Side-chain replacements in a nanobody against a Flavobacteriaceae peptidase A2 domain-containing protein

Target sequence: MENKYNLGITYKGKIIPNGIPYLKVKIEGIKIPKELKFYENGIDAILDTGAVNSHFAPSFAKLIGVKPIRKEFGNYIVSGGVSENNVYNVDFNINGINNNFKEEFKELPYEFIFPIIFGNEFLIKCKSLNIDFTNKVYTLEL

Starting nanobody: QVQLVESGGGLVQAGGSLRLSCAASGSISNNFFVGWYRQAPGKQRELVAAIIGPDKLNYADSVKGRFTLSRDNAKNTVYLQMNSLKPEDTAVYYCNVIRRGDYWGQGTQVTVSS

A model of the two together, with the target as the first chain:
């Protein structure tokens, strides 16, 4: 049973046109490389209830240069089988949420257009996620 | 694995234009980073322009307003339109796609004469 954050914080955000909730993230202890300077004030991340783990896109993980803490095997439908994937453990902040987070992120075995995916490992530590498709907003209770 | 082939380089007078193409052997539409670098003789390779995520374009200060980066996902091709070329733009231009591996094309020479 994973611990809840239990912060008493209501975060309101917007969904992107595809209906996906997103956040801005600042990772501690790294310098944003010049190739990614648009992310100096927040790295794009999505919330994905279809993902068990939280993930980094491989190109993003390579560019930010964090060192993995271990490797894990995973079976991914879209990649057609078992792959060995780096696992990272990073401290980060979410823009608009006053809390220091530390979570594990698993390297995807395939390239992905967003740099960061928050999966159910993160979401189950929150109280609720409510998506309003009519108004194109979401509420995350932490 | 992806293979990248650059084309469109050549000799051009200052003030002229060239359009570089980078054809990929497979889909690059979901890549977080696709970019162009250049390397002049005796200098380090430098970033020229990149597409980051779905819609962010990053240009080196030296080329802003003169170069335009675009992508045609149906053709697995990235384009660099280079206008108002200067002799200091002379270099070998490389296409770069970063995934788990780091993939580069063979390069295409751009020479801008005075």
């Amino acid at each position: 049973m994973e611990n809840k954050y239990n912060l008493g914080i209501t975060y309101k955000g917007k969904i992107i046109p595809n209906g996906i909730p997103y956040l801005k993230v600042k990772i501690e202890g790294i310098k944003i490389p010049k190739e990614l300077k648009f992310y100096e004030n927040g790295i794009d991340a999505i919330l994905d209830t279809g993902a068990v783990n939280s993930h980094f896109a491989p190109s993003f993980a390579k560019l930010i240069g964090v060192k993995p803490i271990r490797k894990e095997f995973g079976n991914y439908i879209v990649s057609g089988g078992v792959s060995e994937n780096n696992v990272y453990n990073v401290d980060f902040n979410i823009n608009g949420i006053n809390n220091n987070f530390k979570e594990e992120f698993k390297e995807l075995p395939y390239e992905f257009i967003f740099p960061i995916i928050f999966g159910n490992e993160f979401l189950i530590k929150c109280k609720s996620l409510n998506i309003d498709f009519t108004n194109k907003v979401y509420t995350l209770e932490l | 694995q992806v293979q990248l082939v650059e084309s469109g380089g050549g000799l051009v007078q200052a003030g002229g234009s060239l359009r570089l193409s980078c054809a990929a052997s497979g889909s690059i539409s979901n890549n977080f980073f696709v970019g162009w670098y250049r390397q002049a003789p005796g200098k380090q390779r430098e970033l020229v322009a990149a597409i980051i995520g779905p819609d962010k374009l990053n240009y080196a200060d030296s080329v802003k307003g003169r170069f335009t980066l675009s992508r045609d996902n149906a053709k697995n091709t990235v384009y660099l339109q280079m206008n108002s070329l200067k002799p200091e733009d002379t270099a070998v231009y490389y296409c770069n796609v970063i995934r788990r591996g780091d993939y580069w094309g063979q390069g295409t020479q751009v020479t801008v004469s005075s």

The site on this peptidase A2 domain-containing protein centred on a loop from Lys34 to Tyr39, a helical stretch from Pro58 to Leu63, and a loop from Glu111 to Pro115. These offered hydrophobic side chains bordered by charged ones, including Asp44 and Glu107 on nearby strands. Numbering runs sequentially along each chain, not by an antibody scheme.

All structures and binding outcomes here were predicted, and none was measured. Each candidate was built on and compared with the best design so far, called the reference. Replaced residues always belong to the nanobody.

1. Phe32 to Trp in CDR1 was paired with Leu57 to Ala in CDR2. Phe32 had lain against the target's Leu36, Tyr39, Ser59, Phe60, Leu63 and Pro115, with a backbone hydrogen bond to Glu111, while Leu57 only grazed Phe38. The candidate came out far behind in the prediction. No reliable binding arrangement emerged. Tryptophan may have been too large for so enclosed a spot, though the two replacements were not separated.

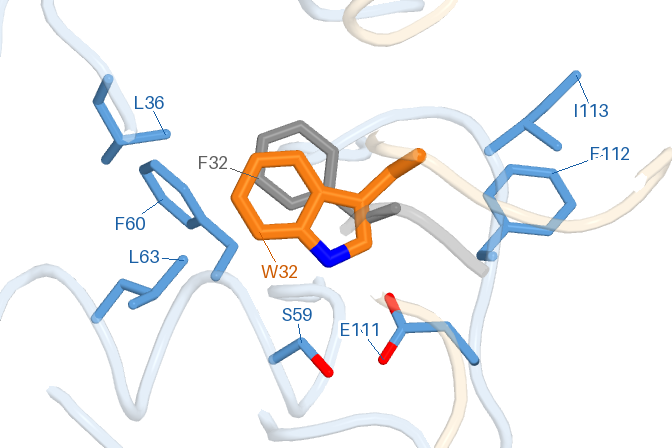
Phe32 to Trp near target Leu36, Phe60 and Leu63, with the old side chain gray, the new one orange and target residues blue. Here and below, any dashes link polar atoms that lie close in one sampled model; the text follows the consensus of the predictions, so the two can differ.

2. Asn30 to Asp in CDR1 came with Arg99 to Asn in CDR3. Asn30 had made backbone-to-backbone hydrogen bonds with target Phe112 and Ile113, and Arg99 had rested on Glu111. This version scored below the reference and could not be placed with confidence. Both replacements made the binder more negative near Glu111, which may have been the problem.

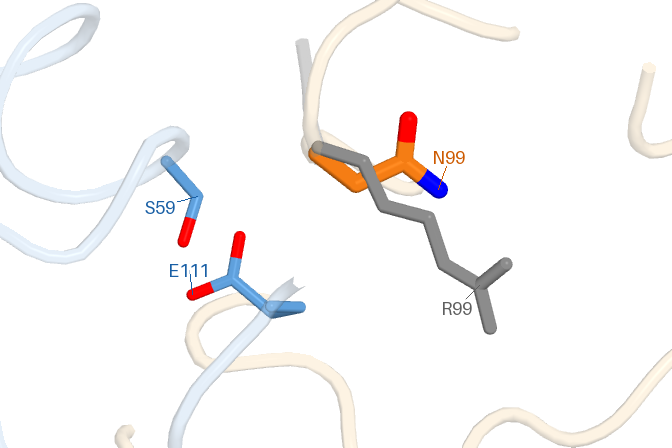
Arg99 to Asn, with target Ser59 and Glu111.

3. Leu57 to Arg was combined with Arg100 to Tyr in CDR3. Leu57 had little contact beyond brushing target Phe38. Arg100 had formed a salt bridge with Glu107, hydrogen-bonded to Asn85 and the backbones of Glu84 and Leu108, and touched Pro58 and Pro109. Binding was predicted to be much weaker, with no dependable pose. Tyrosine could not have kept the salt bridge, a plausible cause, although Arg57 may have contributed.

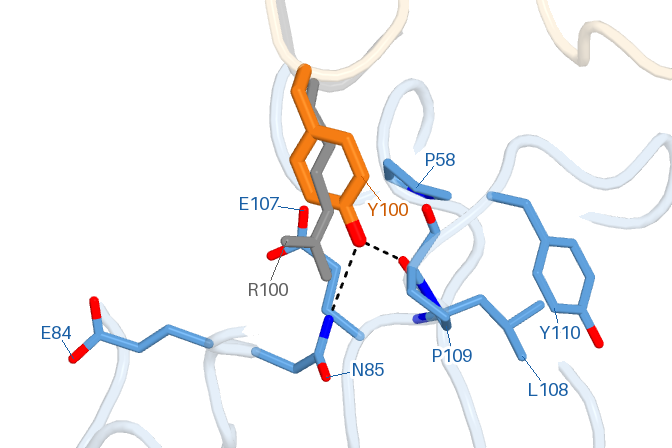
Arg100 to Tyr among target Pro58, Glu84, Asn85, Glu107 and Leu108.

4. Gly53 to Trp changed a CDR2 residue that had just skimmed target Ile113. The replacement was computed to be strongly unfavorable, and the complex was left uncertain. There may have been no room for a large ring, or the loop may have needed backbone angles that glycine adopts most easily.

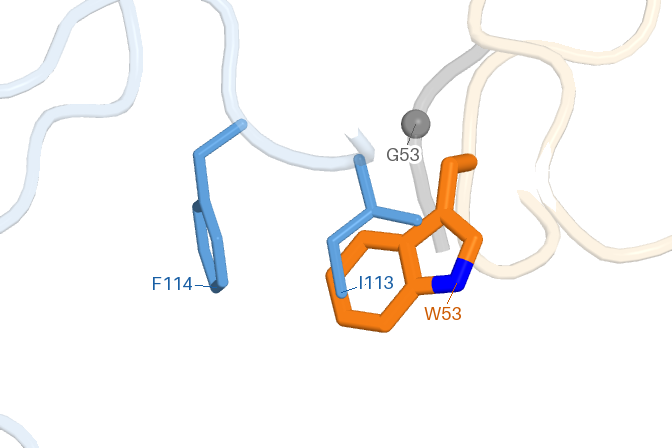
Gly53 to Trp beside target Ile113 and Phe114.

5. Ile52 to Val in CDR2 was made alongside Gly101 to Asp in CDR3. Ile52 had sat against target Leu36 and Tyr39, and Gly101 at the fringe of Lys62. The pair came out ahead in the prediction and became the reference. Valine kept the same partners, and aspartate still hardly reached Lys62. A negative charge near that lysine may have helped, but the contacts did not explain the gain.

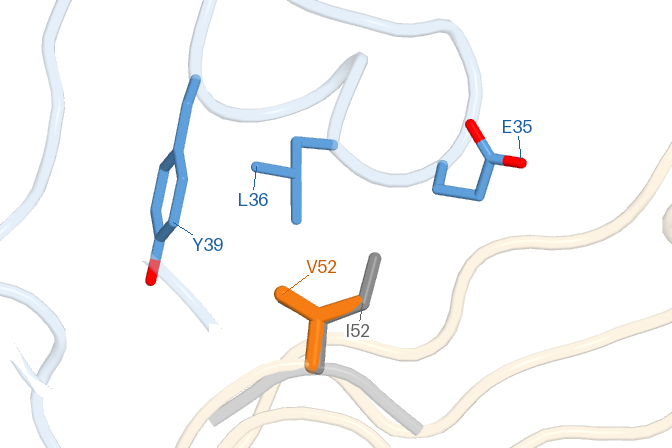
Ile52 to Val, with target Glu35, Leu36 and Tyr39.

6. Asn31 to Tyr altered a CDR1 residue that had leaned on target Glu111. The candidate was expected to be a weaker binder and was dropped. Tyrosine still met Glu111, but hydrogen bonds disappeared elsewhere, from binder Tyr37 to target Glu35 and from binder Asn58 and Tyr59 to target Lys37. In this background, the ring may have shifted how the nanobody sat.

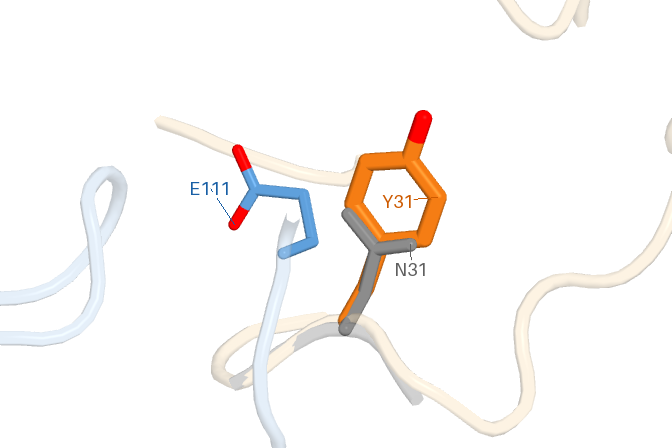
Asn31 to Tyr next to target Glu111.

7. Gly53 to Phe returned to the glycine at the edge of target Ile113. It scored far below the reference, with no trustworthy placement on the target. As with tryptophan, either crowding or the loss of glycine's backbone freedom could have been responsible.

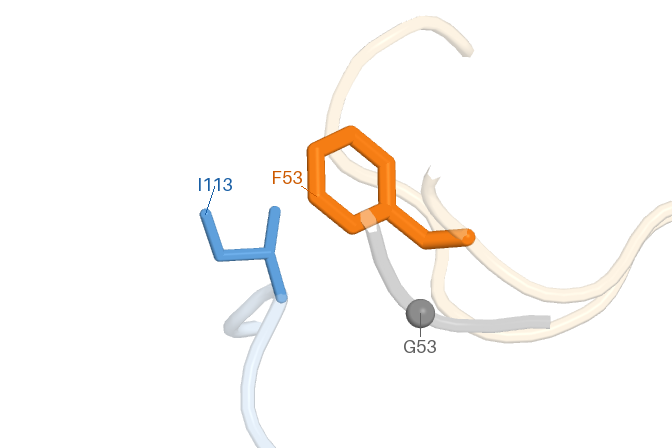
Gly53 to Phe beside target Ile113.

8. Asn31 to Pro was paired with Ile98 to Ala in CDR3. Asn31 had touched target Glu111, and Ile98 had covered Ser59, Lys62 and Leu63 on the helix. The result was predicted to bind more weakly. Pro31 stayed on Glu111, but Ala98 reached only Leu63. Binder Phe32 moved away from Ser59 and Leu63 toward Ile113 and took over Asn30's backbone bond to Phe112. Poorer coverage of the helix was a possible cause, though Pro31 could have shared the blame.

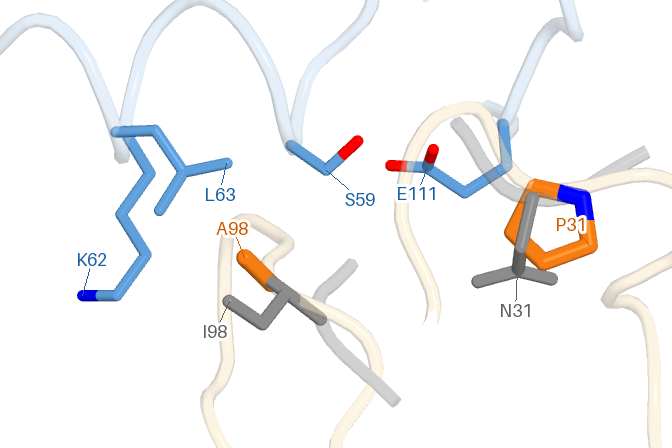
Ile98 to Ala and Asn31 to Pro, with target Ser59, Lys62, Leu63 and Glu111.

9. Ile98 to Pro changed, on its own, the residue lying across target Ser59, Lys62 and Leu63. This candidate was predicted to bind more tightly and was carried forward. Unlike alanine, proline kept all those contacts. Binder Phe32 again traded Ser59 and Leu63 for Ile113 and a backbone bond with Phe112, while Val52 lost Leu36. Proline may have stiffened CDR3 while still covering the helix.

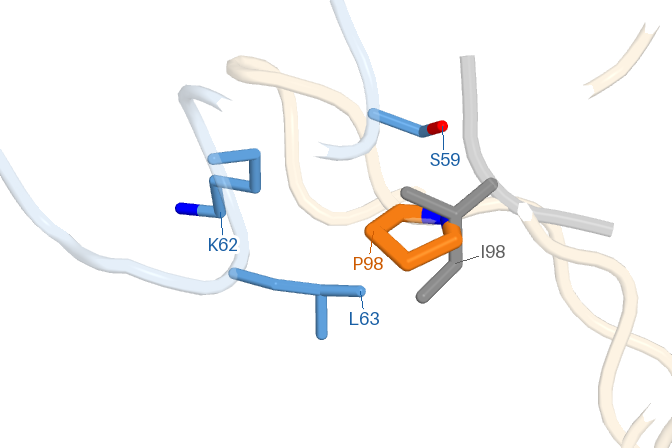
Ile98 to Pro against target Ser59, Lys62 and Leu63.

10. Phe32 to Ile replaced the ring that by then spanned target Leu36, Tyr39, Phe60, Ile113 and Pro115, its backbone bonded to Phe112. The prediction put it far behind. Isoleucine retained Phe60, Ile113 and Pro115 but lost Leu36, Tyr39 and the backbone bond. Binder Arg100 gained hydrogen bonds while CDR2 contacts rearranged. Hydrophobicity alone seemed insufficient, probably because a shorter, branched side chain could not bridge the pocket.

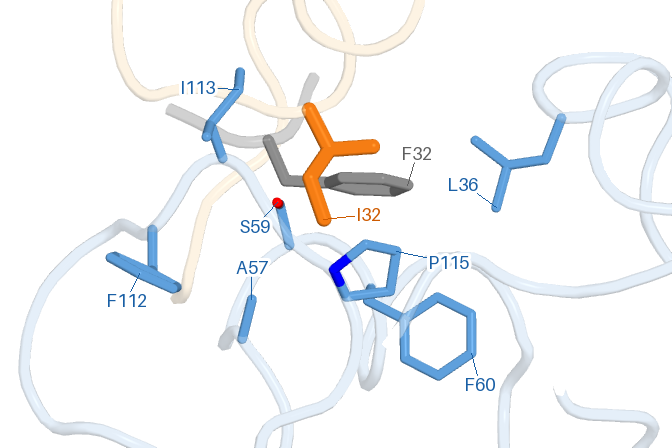
Phe32 to Ile among target Leu36, Phe60, Phe112, Ile113 and Pro115.

11. Phe32 to Arg changed the same residue, nestled among target Leu36, Tyr39, Phe60, Ile113 and Pro115. The candidate was expected to be a much weaker binder, and no convincing complex was found. Burying a charge among those largely nonpolar side chains would probably have been costly.

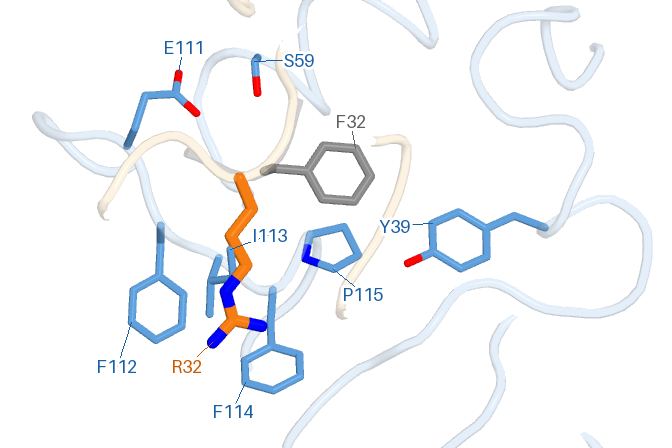
Phe32 to Arg, with the variant laid onto the earlier design's pose near target Tyr39, Phe112, Ile113 and Pro115.

12. Lys56 to Asn shortened a CDR2 side chain that rested on target Phe38 in this reference. The replacement was computed to be unfavorable. Asparagine still touched Phe38, so the contacts gave no clear explanation. Lysine's charge may have mattered, since it had paired with target Asp44 in the starting design.

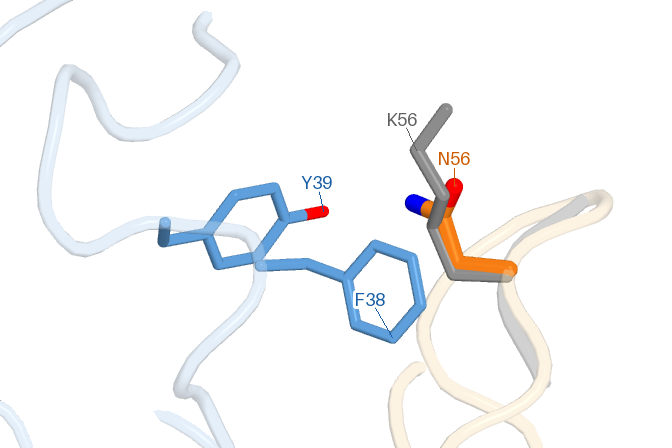
Lys56 to Asn, with target Phe38 and Tyr39.

13. Asn31 to Tyr was tried with Pro98 now in place, the asparagine still lying against target Glu111. It scored above the reference and replaced it. Tyrosine touched Glu111, this time without the loss of hydrogen bonds elsewhere. Only Pro98 distinguished this candidate from candidate 6, so the altered seating of CDR1 that came with the proline may have let the ring fit.

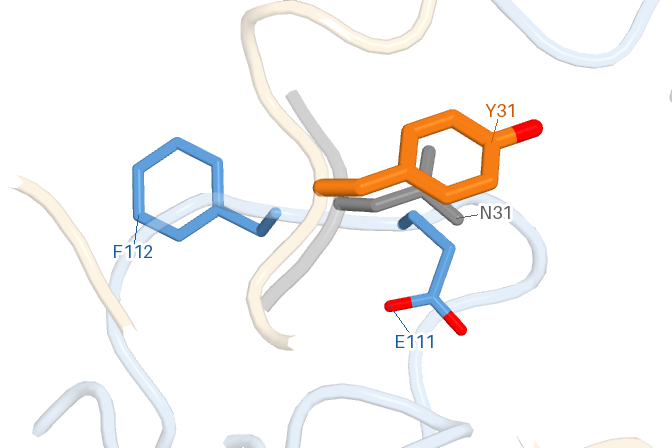
Asn31 to Tyr, with target Glu111 and Phe112.

14. Ser29 to Tyr in CDR1 came with Arg100 to Ile. Ser29 had made only glancing contact with target Ile113, while Arg100 held a salt bridge to Glu107 and a hydrogen bond to Tyr88. The combination came out behind in the prediction. Tyr29 remained peripheral, and Ile100 found no consistent partner. Losing arginine's polar contacts was the likelier cause, though it was not tested alone.

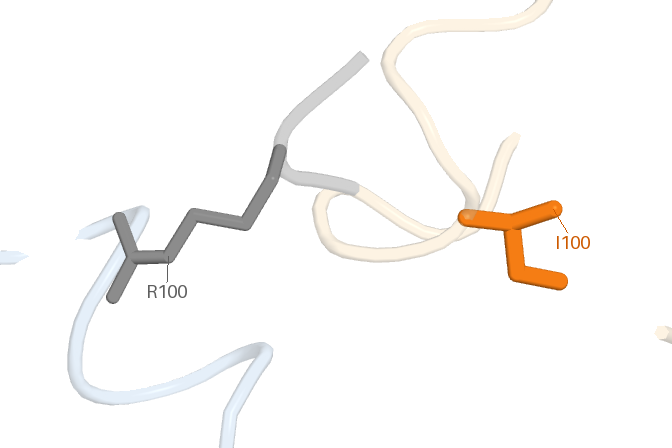
Arg100 to Ile, with the old binder laid onto the new pose and no target residue close enough to be drawn.

15. Ser29 to Ile was combined with Asp102 to Glu in CDR3. Ser29 had scarcely met target Ile113, and Asp102 had formed a salt bridge with Lys62. Predicted binding was weaker. Ile29 added no real contact, Glu102 touched Lys62 without the salt bridge, and binder Tyr37 lost its hydrogen bond to target Glu35. The longer acid may have misplaced its charge, although an effect of Ile29 could not be excluded.

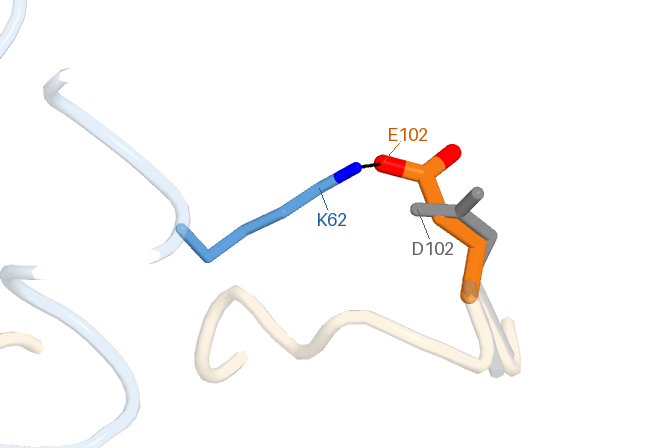
Asp102 to Glu beside target Lys62.

16. Pro54 to Gly and Asn58 to Tyr were made together in CDR2. Pro54 had lain on target Ile113 and Phe114. Asn58 had hydrogen-bonded to Lys37 and the backbones of Lys34 and Glu35, and touched Phe38. The candidate was expected to be a stronger binder and became the reference. Gly54 only brushed Ile113, while Tyr58 lay against Lys34, Glu35 and Phe38. Binder Val52 gained Phe38 and Asn30 gained Ile113, though Tyr37 and Tyr59 lost their hydrogen bonds to the target. Broader packing may have outweighed the lost bonds, or glycine may have relaxed the loop.

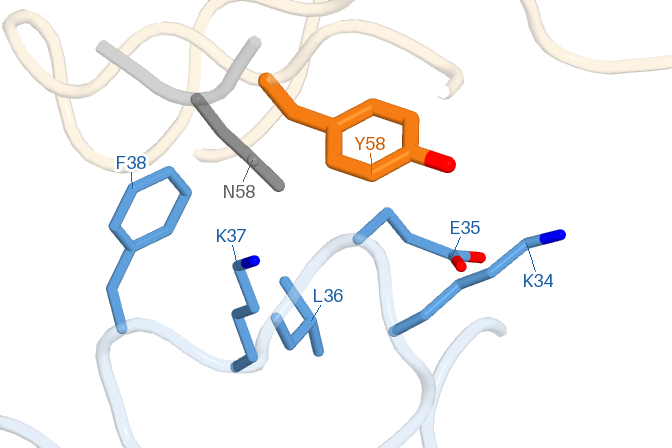
Asn58 to Tyr along the target loop from Lys34 to Phe38.

17. Tyr31 to Ile was paired with Lys56 to Tyr. Tyr31 had rested on target Glu111, and Lys56 now lay along Phe38 and Tyr39 with a salt bridge to Asp44. This candidate scored below the reference. Ile31 kept Glu111, but Tyr56 kept only Phe38. Binder Val52 exchanged Tyr39 for Leu36, and Tyr58 lost Phe38. Together with the asparagine result, this suggested that lysine's charge and reach were useful, though Ile31 may also have hurt.

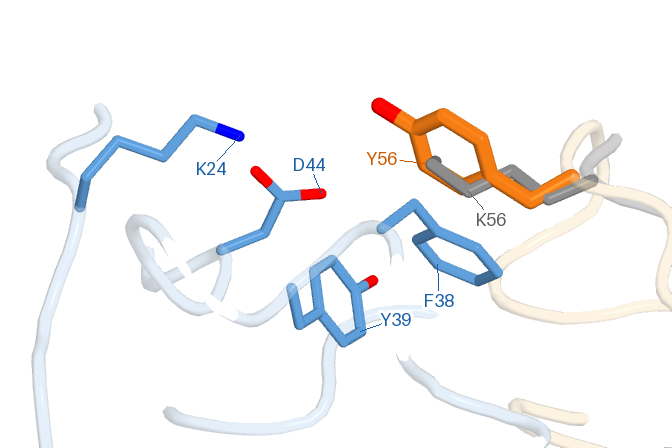
Lys56 to Tyr among target Lys24, Phe38, Tyr39 and Asp44.

The best design overall was candidate 16, carrying Tyr31, Val52, Gly54, Tyr58, Pro98 and Asp101. It came out far ahead of the start in the prediction, with a confidently modelled interface.

Final nanobody: QVQLVESGGGLVQAGGSLRLSCAASGSISNYFFVGWYRQAPGKQRELVAAIVGGDKLYYADSVKGRFTLSRDNAKNTVYLQMNSLKPEDTAVYYCNVPRRDDYWGQGTQVTVSS

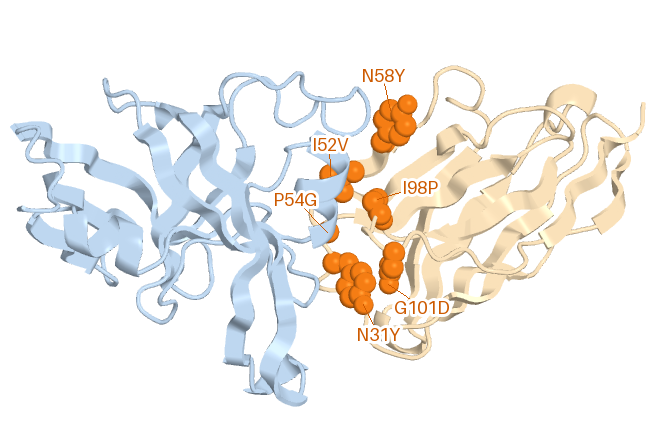
The whole final complex, with the target pale blue, the binder pale orange and side chains that differ from the start as orange spheres.

Above all, the predictions favored phenylalanine at binder position 32, spanning the target's Leu36, Tyr39, Phe60, Ile113 and Pro115, with the CDR1 backbone bonded to Phe112 and Ile113. They favored proline at 98 against the helix and, once that was present, tyrosine at 31 against Glu111. Around the target's Phe38 and Tyr39, the preferred arrangement was a compact hydrophobic residue at 52, a lysine at 56 able to reach Asp44, and an aromatic at 58. Val52 and Tyr58 each arrived with another replacement, so their individual value remained uncertain.

The predictions argued against a branched or charged residue at 32, and probably a larger one, as well as aromatic rings at 53 and giving up Lys56. More tentatively, they favored keeping Asp102 near target Lys62, avoiding added negative charge near Glu111, and retaining Arg100, although that arginine finally sat against Asn86 and near the like-charged Lys71 without its Glu107 salt bridge. Larger side chains at 29 found nothing more to touch.